Substitutions in a minibinder against hydantoin racemase

Our target was hydantoin racemase from Salinicoccus, with this sequence: MDVLSVGIIRVFTTEDQQILHAHGNKIEKLYNINCVNRCIPDQPKGIYDDESEHKAIPKIIELAKEMEEQHAVDGIAISCAADPGLELVRQAVTIPVVGAGSCAAHMAKMVSRKIGVLTIANEVPAPMTEILGDSLVSWRKPEGVNNTADLLKEEAIEKSISSAEELIGDGAETIVFACTGYVTIGFGEILKDQLGIPVIDPVEAEGNILSFILRGG

We started from this 67-residue minibinder: NKAEALEEILEMLKREQREILKKLRRLKMAAEDFEDKYAIEEIENEVAEEFGEYYNKVRELKEKLSQ

In silico complex, binder last:
């Protein structure tokens, strides 16, 4: 019985093993897939503007090629809601490649025409807004939540729930996260239990799509 | 000839790396705690990197001898 393996590309540099493995651990738990967790080098602040994205993309491509050749992974996820370099990586490797943002946005559109986006940034990533189109009812950023470290605070969880309730008040019937940080605290389950509507997490979505494609697809 | 022999060696290296990685990954996924997973993963990474280096050296030799 072959163990399926996927490469999880983190788009910032970290030595923290818990942070590095957060997405892969969730995907492995949910879908029973081995994850090879790597981050790009020399990018300690990640991607936050066009210049930092341009700098990151060649490193994302090179890491993907390494994962295919040396780690023999069966597929790759660019685990960032902005899908940085997705099409370029697809051109550089022969195995399936997905991005967290597009996976989440497409999955949300399969279940609803009225989608709310919860983000911790000051905008929704362009790939997600392009896909969601007229189905995007509104988007919200919780007050006082500006990075993934803030999500560990009790106040941030309560503010995020309040923002999700506001999205429902705006007409949303499904919520999608436009960041990958909520997966660490299982916020999708918390919100689903509280609100009783579908909630799409980008890390869970990318793992689901890769699992489907690789297992028989 | 020499190029054909080196190509066979490249195929053997790739095949052995994949088989070893499969076994390590099966052990890693079966591990019950994080410390064990990381210890197995460290070996997995070393195997991937070392075989990759051997593969590149053989490929370079093949290219050199094909001139």
């Amino acid at each position: 019985m072959d163990v399926l393996s996927v490469g999880i590309i983190r788009v910032f540099t970290t030595e923290d093993q818990q942070i590095l493995h957060a997405h892969g651990n969730k995907i492995e738990k949910l879908y029973n897939i081995n994850c090879v967790n790597r981050c790009i080098p020399d990018q300690p602040k990640g991607i936050y503007d066009d210049e930092s994205e341009h700098k990151a993309i060649p490193k994302i491509i090179e890491l993907a090629k390494e994962m295919e050749e040396q780690h023999a992974v069966d597929g790759i996820a660019i685990s960032c809601a902005a899908d940085p370099g997705l099409e370029l990586v697809r051109q550089a490797v022969t195995i399936p490649v997905v991005g967290a943002g597009s996976c989440a946005a497409h999955m949300a559109k399969m279940v609803s025409r009225k989608i709310g986006v919860l983000t911790i940034a000051n905008e929704v990533p362009a790939p997600m807004t392009e896909i969601l189109g007229d189905s995007l009812v509104s988007w919200r950023k919780p007050e006082g939540v500006n990075n993934t470290a803030d999500l560990l605070k009790e106040e941030a969880i309560e503010k995020s729930i309040s923002s999700a309730e506001e999205l429902i008040g705006d007409g949303a019937e499904t919520i999608v996260f436009a960041c990958t940080g909520y997966v660490t605290i299982g916020f999708g389950e918390i919100l689903k239990d509280q609100l009783g509507i579908p909630v799409i997490d980008p890390v869970e979505a990318e793992g689901n799509i890769l699992s489907f494609i690789l297992r028989g697809g | 000839n020499k190029a054909e022999a080196l190509e066979e060696i490249l195929e053997m290296l790739k095949r052995e790396q994949r088989e070893i990685l499969k076994k390590l990954r099966r052990l890693k996924m079966a591990a019950e705690d994080f410390e064990d997973k990381y210890a197995i993963e460290e070996i997995e990474n070393e195997v991937a990197e070392e075989f990759g280096e051997y593969y590149n050296k053989v490929r370079e030799l093949k290219e050199k001898l094909s001139q």

None of these binders was made or tested; all structures and binding effects were predicted.

The first variant carried F34Q and, by the model's reckoning, was about as good a binder as the starting design. F34, on the binder's second helix, only grazed target N25, and glutamine did the same, so the aromatic ring seemed to contribute little. The starting design remained the current lead.

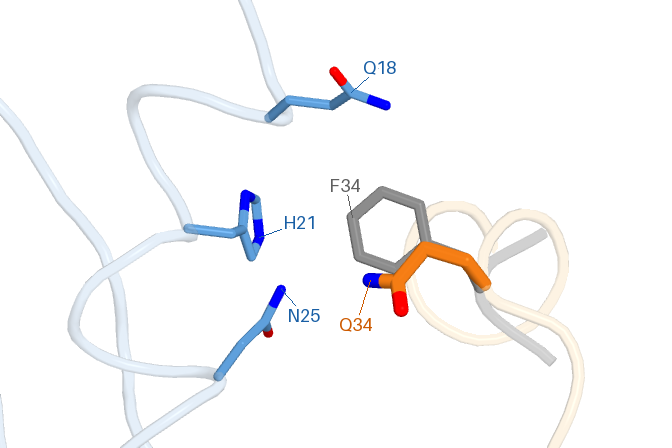
F34Q is shown near target Q18, H21 and N25, with the old side chain gray, the new one orange and target residues blue. Dashes in these pictures mark polar contacts in a single prediction; only those that persist from model to model count as bonds in the text.

Once K22R+R25L was introduced on the first helix, predicted binding stayed much the same. Binder position 22 traded a salt bridge with target D2 for one with D74 and hydrogen bonds to the V3 and A72 backbones. Leucine at 25 packed against target N34 and V36 but could not keep arginine's hydrogen bond to the H71 backbone. Gains and losses may have cancelled, and neither substitution was kept.

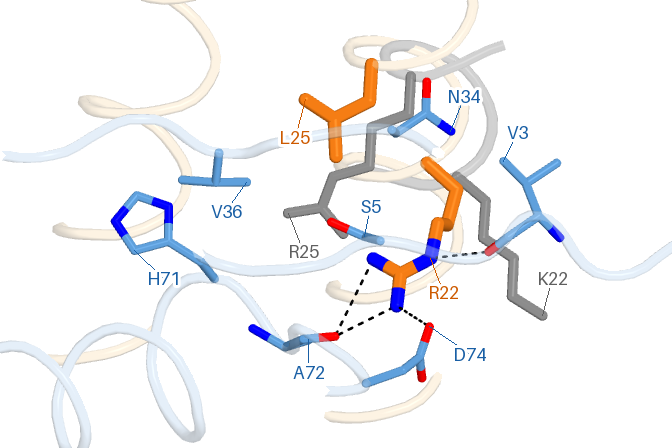
K22R+R25L is shown with target V3, N34, V36, H71, A72 and D74.

With E44A+N45F, on the second helix, binding was expected to stay level with the current lead. Alanine gave up faint contacts with target N34 and V36, while phenylalanine lay against target V36, R38 and H71, where asparagine had only brushed H71. The extra packing brought no evident net benefit, so the pair was dropped.

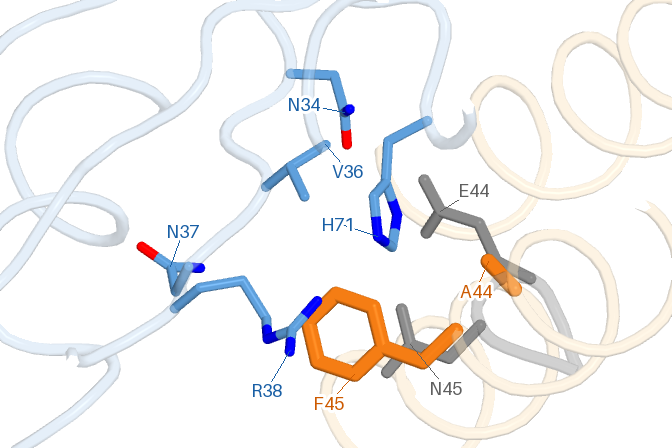
E44A+N45F is shown with target N34, V36, R38 and H71.

Judged against the current lead, the R18Q+L21I+K22E+E41V variant had a looser predicted hold, and it was set aside. Binder R18 and L21 had rested on target A72 and H71, K22 had paired with target D2, and E41 had hydrogen-bonded to target H21. The variant could not be placed reliably, so repulsion between the new glutamate and target D2 was just one possible cause.

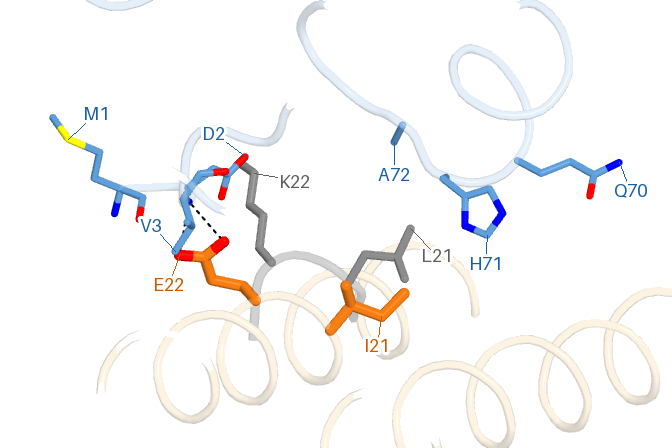
K22E and L21I are shown with target D2, V3, H71 and A72.

In simulations of the complex, Q17K+M29R+F34D+E44Q bound far less favorably than the current lead and was discarded. No dependable structure emerged. Binder F34 and E44 had been marginal, but Q17 had hydrogen-bonded to the target's Q70 backbone, and M29 had nestled among target E28, N32, I33 and N34. A long, charged side chain may have fitted poorly at 17 or 29.

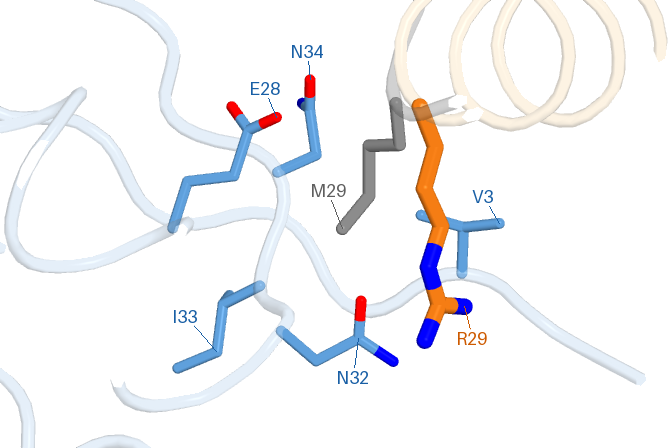
M29R is overlaid on the earlier design's pose, beside target E28, N32, I33 and N34.

The model rated F34E+Y55M about equal to the current lead, which stayed in place. Glutamate lost the light touch on target N25, and methionine, farther along the second helix, skimmed target E69 as tyrosine had. Both positions appeared peripheral.

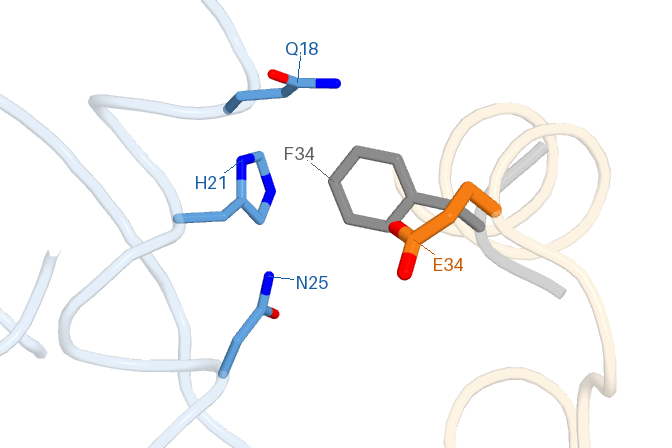
F34E is shown with target Q18, H21 and N25.

When M12K+F34Q+Y55K+K62M went in, the computed interaction held roughly steady, and the variant was not kept. Binder positions 12, 34 and 62 made no lasting contact. K55 turned a glancing contact with target E69 into a salt bridge and a backbone hydrogen bond. Exposed charge pairs compete with water, which might explain the lack of gain.

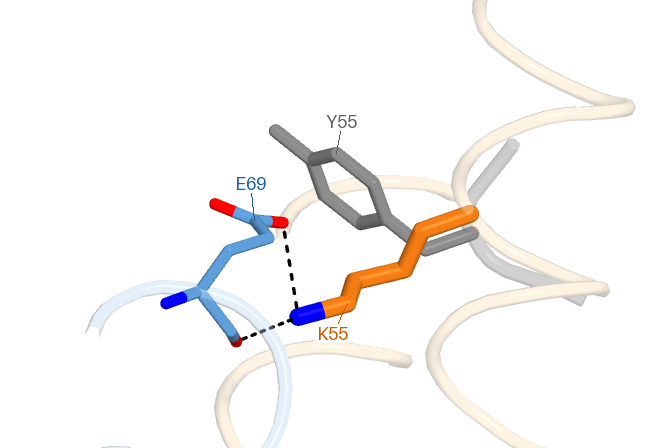
Y55K is shown with target E69.

With Q17N, binding was expected to increase, and this variant became the current lead. Asparagine, one methylene shorter, preserved the hydrogen bond from the first helix to the target's Q70 backbone. Meanwhile, binder F51 and Y55 settled against target Q70 and E69, respectively. Perhaps the shorter amide let the second helix sit more snugly.

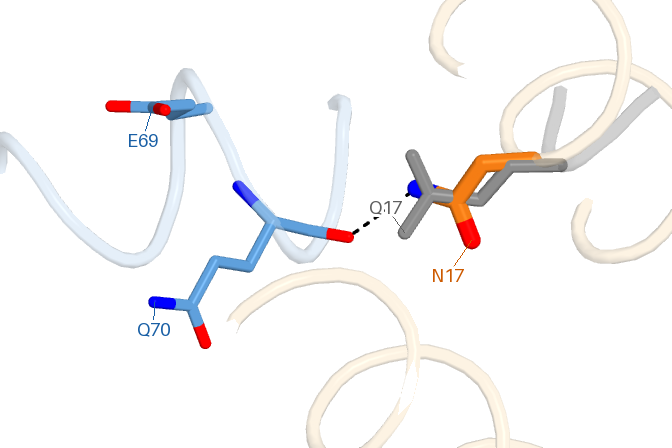
Q17N is shown with target E69 and Q70.

Against that new lead, the modelled hold of F34D+E44Q was neither firmer nor looser, so it was not adopted. Binder position 34 stayed clear of the target, and 44 still grazed target N34. Elsewhere, binder K28 replaced K37 as the partner of target E28. Since this pair was tolerated here, the earlier setback that included it probably came from Q17K, M29R or both.

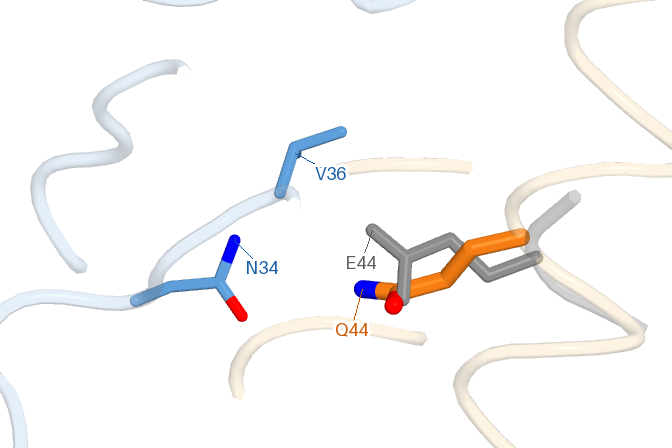
E44Q is shown with target N34 and V36.

In the simulated complex, L21P+Y38M bound much less favorably than the current lead and was rejected. Binder L21 had leaned on target H71, and binder Y38 on target H21. The new arrangement was uncertain, but proline may have distorted the first helix, and methionine offered no flat ring to lay against histidine.

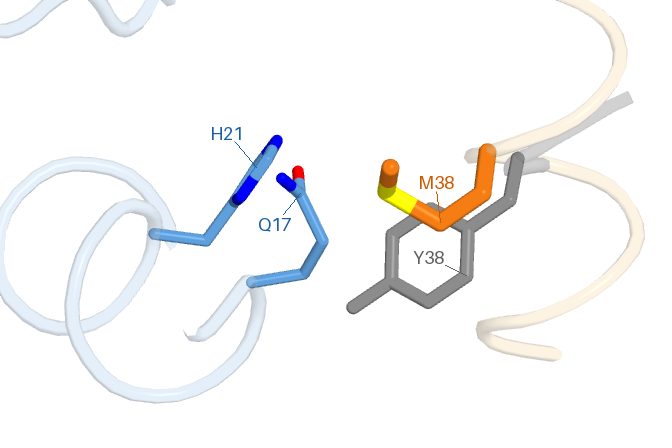
Y38M is shown with target Q17 and H21.

By the model's estimate, E41R+E44D was a far weaker binder, and the current lead stood. Binder E41 had both packed against and hydrogen-bonded to target H21, whereas E44 had hardly engaged. That made the bulkier, oppositely charged residue at 41 the likelier cause, though there was no reliable structure to check.

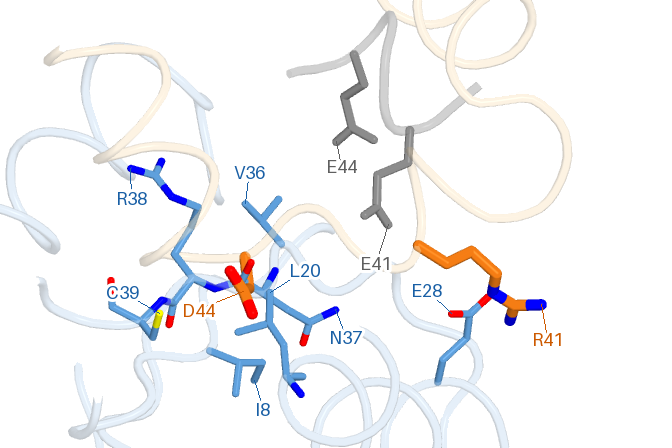
E41R+E44D is overlaid on the earlier design's pose, near target E28, V36, N37 and R38.

Once E44N+G52Q was introduced, the predicted interaction weakened sharply, and the pair was abandoned. Binder E44 had only brushed target N34 and V36, and G52 target Q70, so the old contacts did not explain the loss, and the new ones were unresolved. Because position 44 had tolerated alanine and glutamine, one inference was that position 52 lacked room for a large side chain.

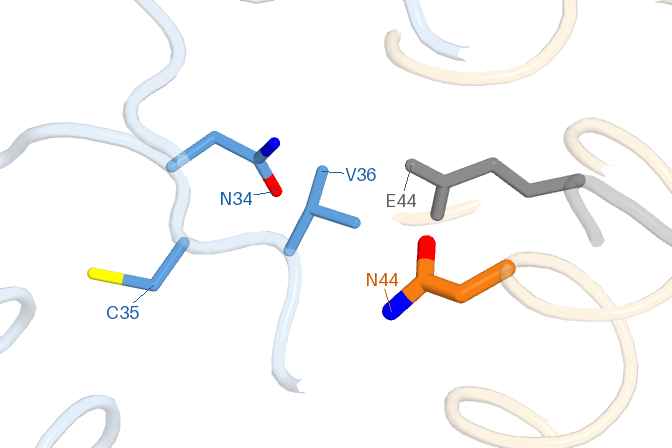
E44N is overlaid on the earlier design's pose, beside target N34, C35 and V36.

For N17Y+L21G+K37I+F51L, binding was expected to fall far below that of the current lead, which was retained. The original residues had supplied the hydrogen bond to target Q70, packing against target H71 and Q70, and a salt bridge with target E28. Tyrosine may have crowded its site, and glycine may have left a gap or loosened the helix, but no trustworthy structure showed either.

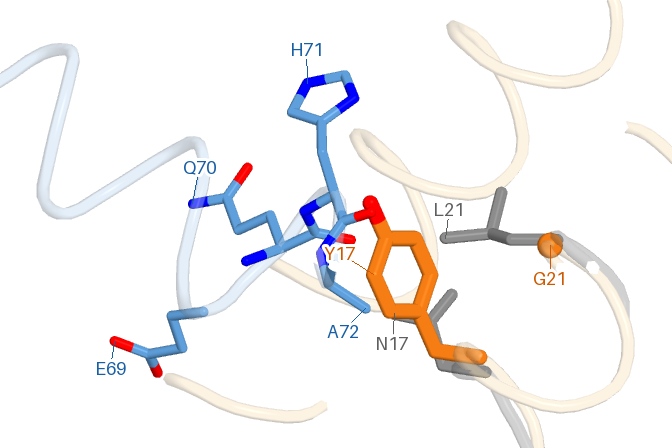
N17Y and L21G are overlaid on the earlier design's pose, beside target E69, Q70, H71 and A72.

Compared with the current lead, F34Q+E44M had a firmer predicted hold, and it took over. Binder Q34 now brushed target N25, and M44 grazed target N34 much as glutamate had, which explained little. The gain may have been indirect: although binder K37 lost its salt bridge, R25 added packing against target V3, a hydrogen bond to the A72 backbone and a salt bridge with D74. F34Q alone had made little difference to the starting design, but E44M was never isolated.

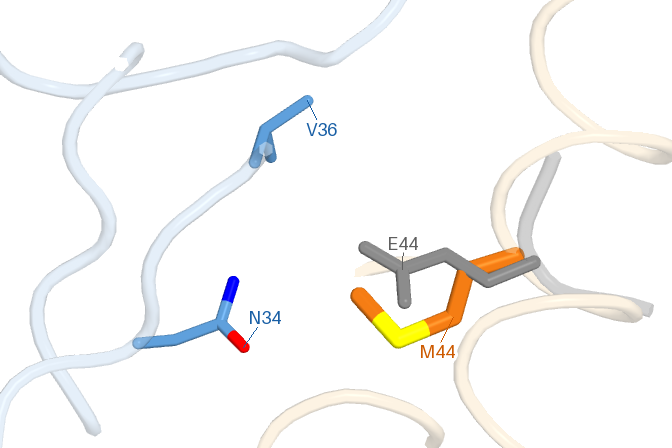
E44M is shown with target N34 and V36.

In simulations, K28N+M29T+N45Y+A48H bound far less favorably than the current lead and went no further. Binder K28 had bonded with target E28, N34 and C35, and M29 had covered the adjoining patch. Binder A48 had sat against target Q70 and H71, with N45 just reaching H71. With the new geometry in doubt, we could only suspect lost reach on the first helix and crowding on the second.

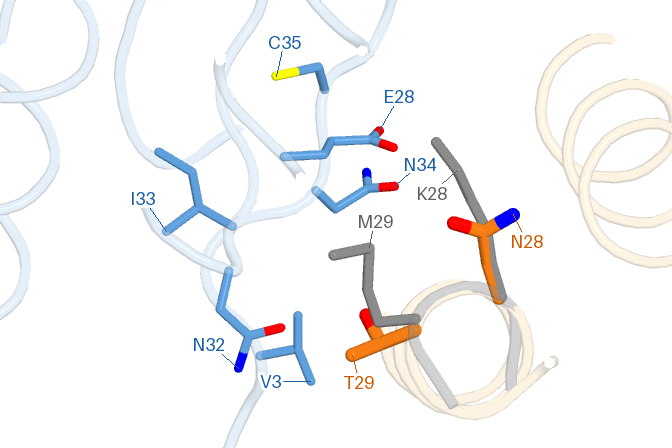
K28N and M29T are overlaid on the earlier design's pose, beside target V3, E28, N34 and C35.

The model reckoned M12S+K37R+F51Y+Y54K a stronger binder than the current lead, and it was carried forward. Binder R37 restored a salt bridge with target E28, Y51 lay against target Q70 as phenylalanine had, and positions 12 and 54 stayed off the interface. Contacts with target E69 and D74 were lost elsewhere. Arginine's reach and broad charged group may have helped, but no single substitution could be credited.

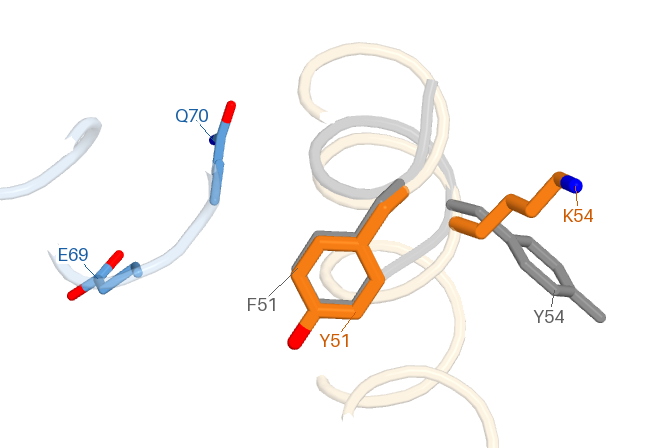
F51Y and Y54K are shown with target E69 and Q70.

That variant was the best overall, predicted to bind far better than the start. It carried M12S+Q17N+F34Q+K37R+E44M+F51Y+Y54K, giving this sequence: NKAEALEEILESLKRENREILKKLRRLKMAAEDQEDRYAIEEIMNEVAEEYGEKYNKVRELKEKLSQ

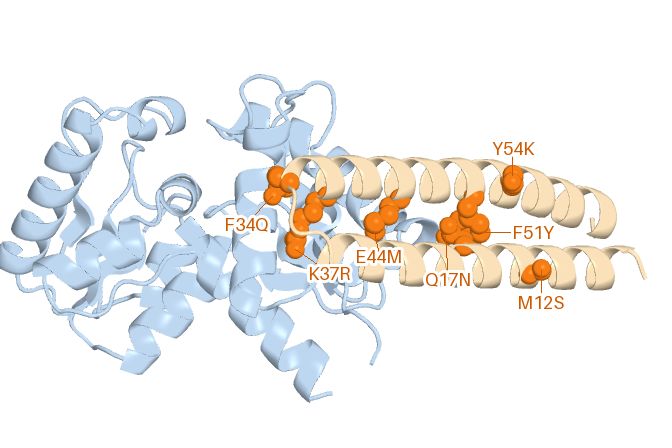
The final complex is shown with the target pale blue, the binder pale orange and side chains that differ from the start as orange spheres.

So what did this target want? Around target Q70 and H71, the predictions favored a short amide at binder position 17, leucine at 21, an aromatic ring at 51 and small residues at 48 and 52. Around target E28 and N34, they favored methionine at binder position 29 with positive side chains at 28 and 37. Basic binder residues 22 and 26 paired with target D2, binder R25 bonded to the target's backbone, and binder Y38 and E41 offered target H21 a ring and a hydrogen bond.

Only the preference at 17 was isolated; the rest were inferred from contacts and grouped substitutions. Binder positions 34 and 55 were forgiving, and extra contacts did not guarantee a gain. The predictions argued against variants with proline or glycine at 21, arginine or threonine at 29, large residues at 17, 48 or 52, or reversed charges at 22 or 41.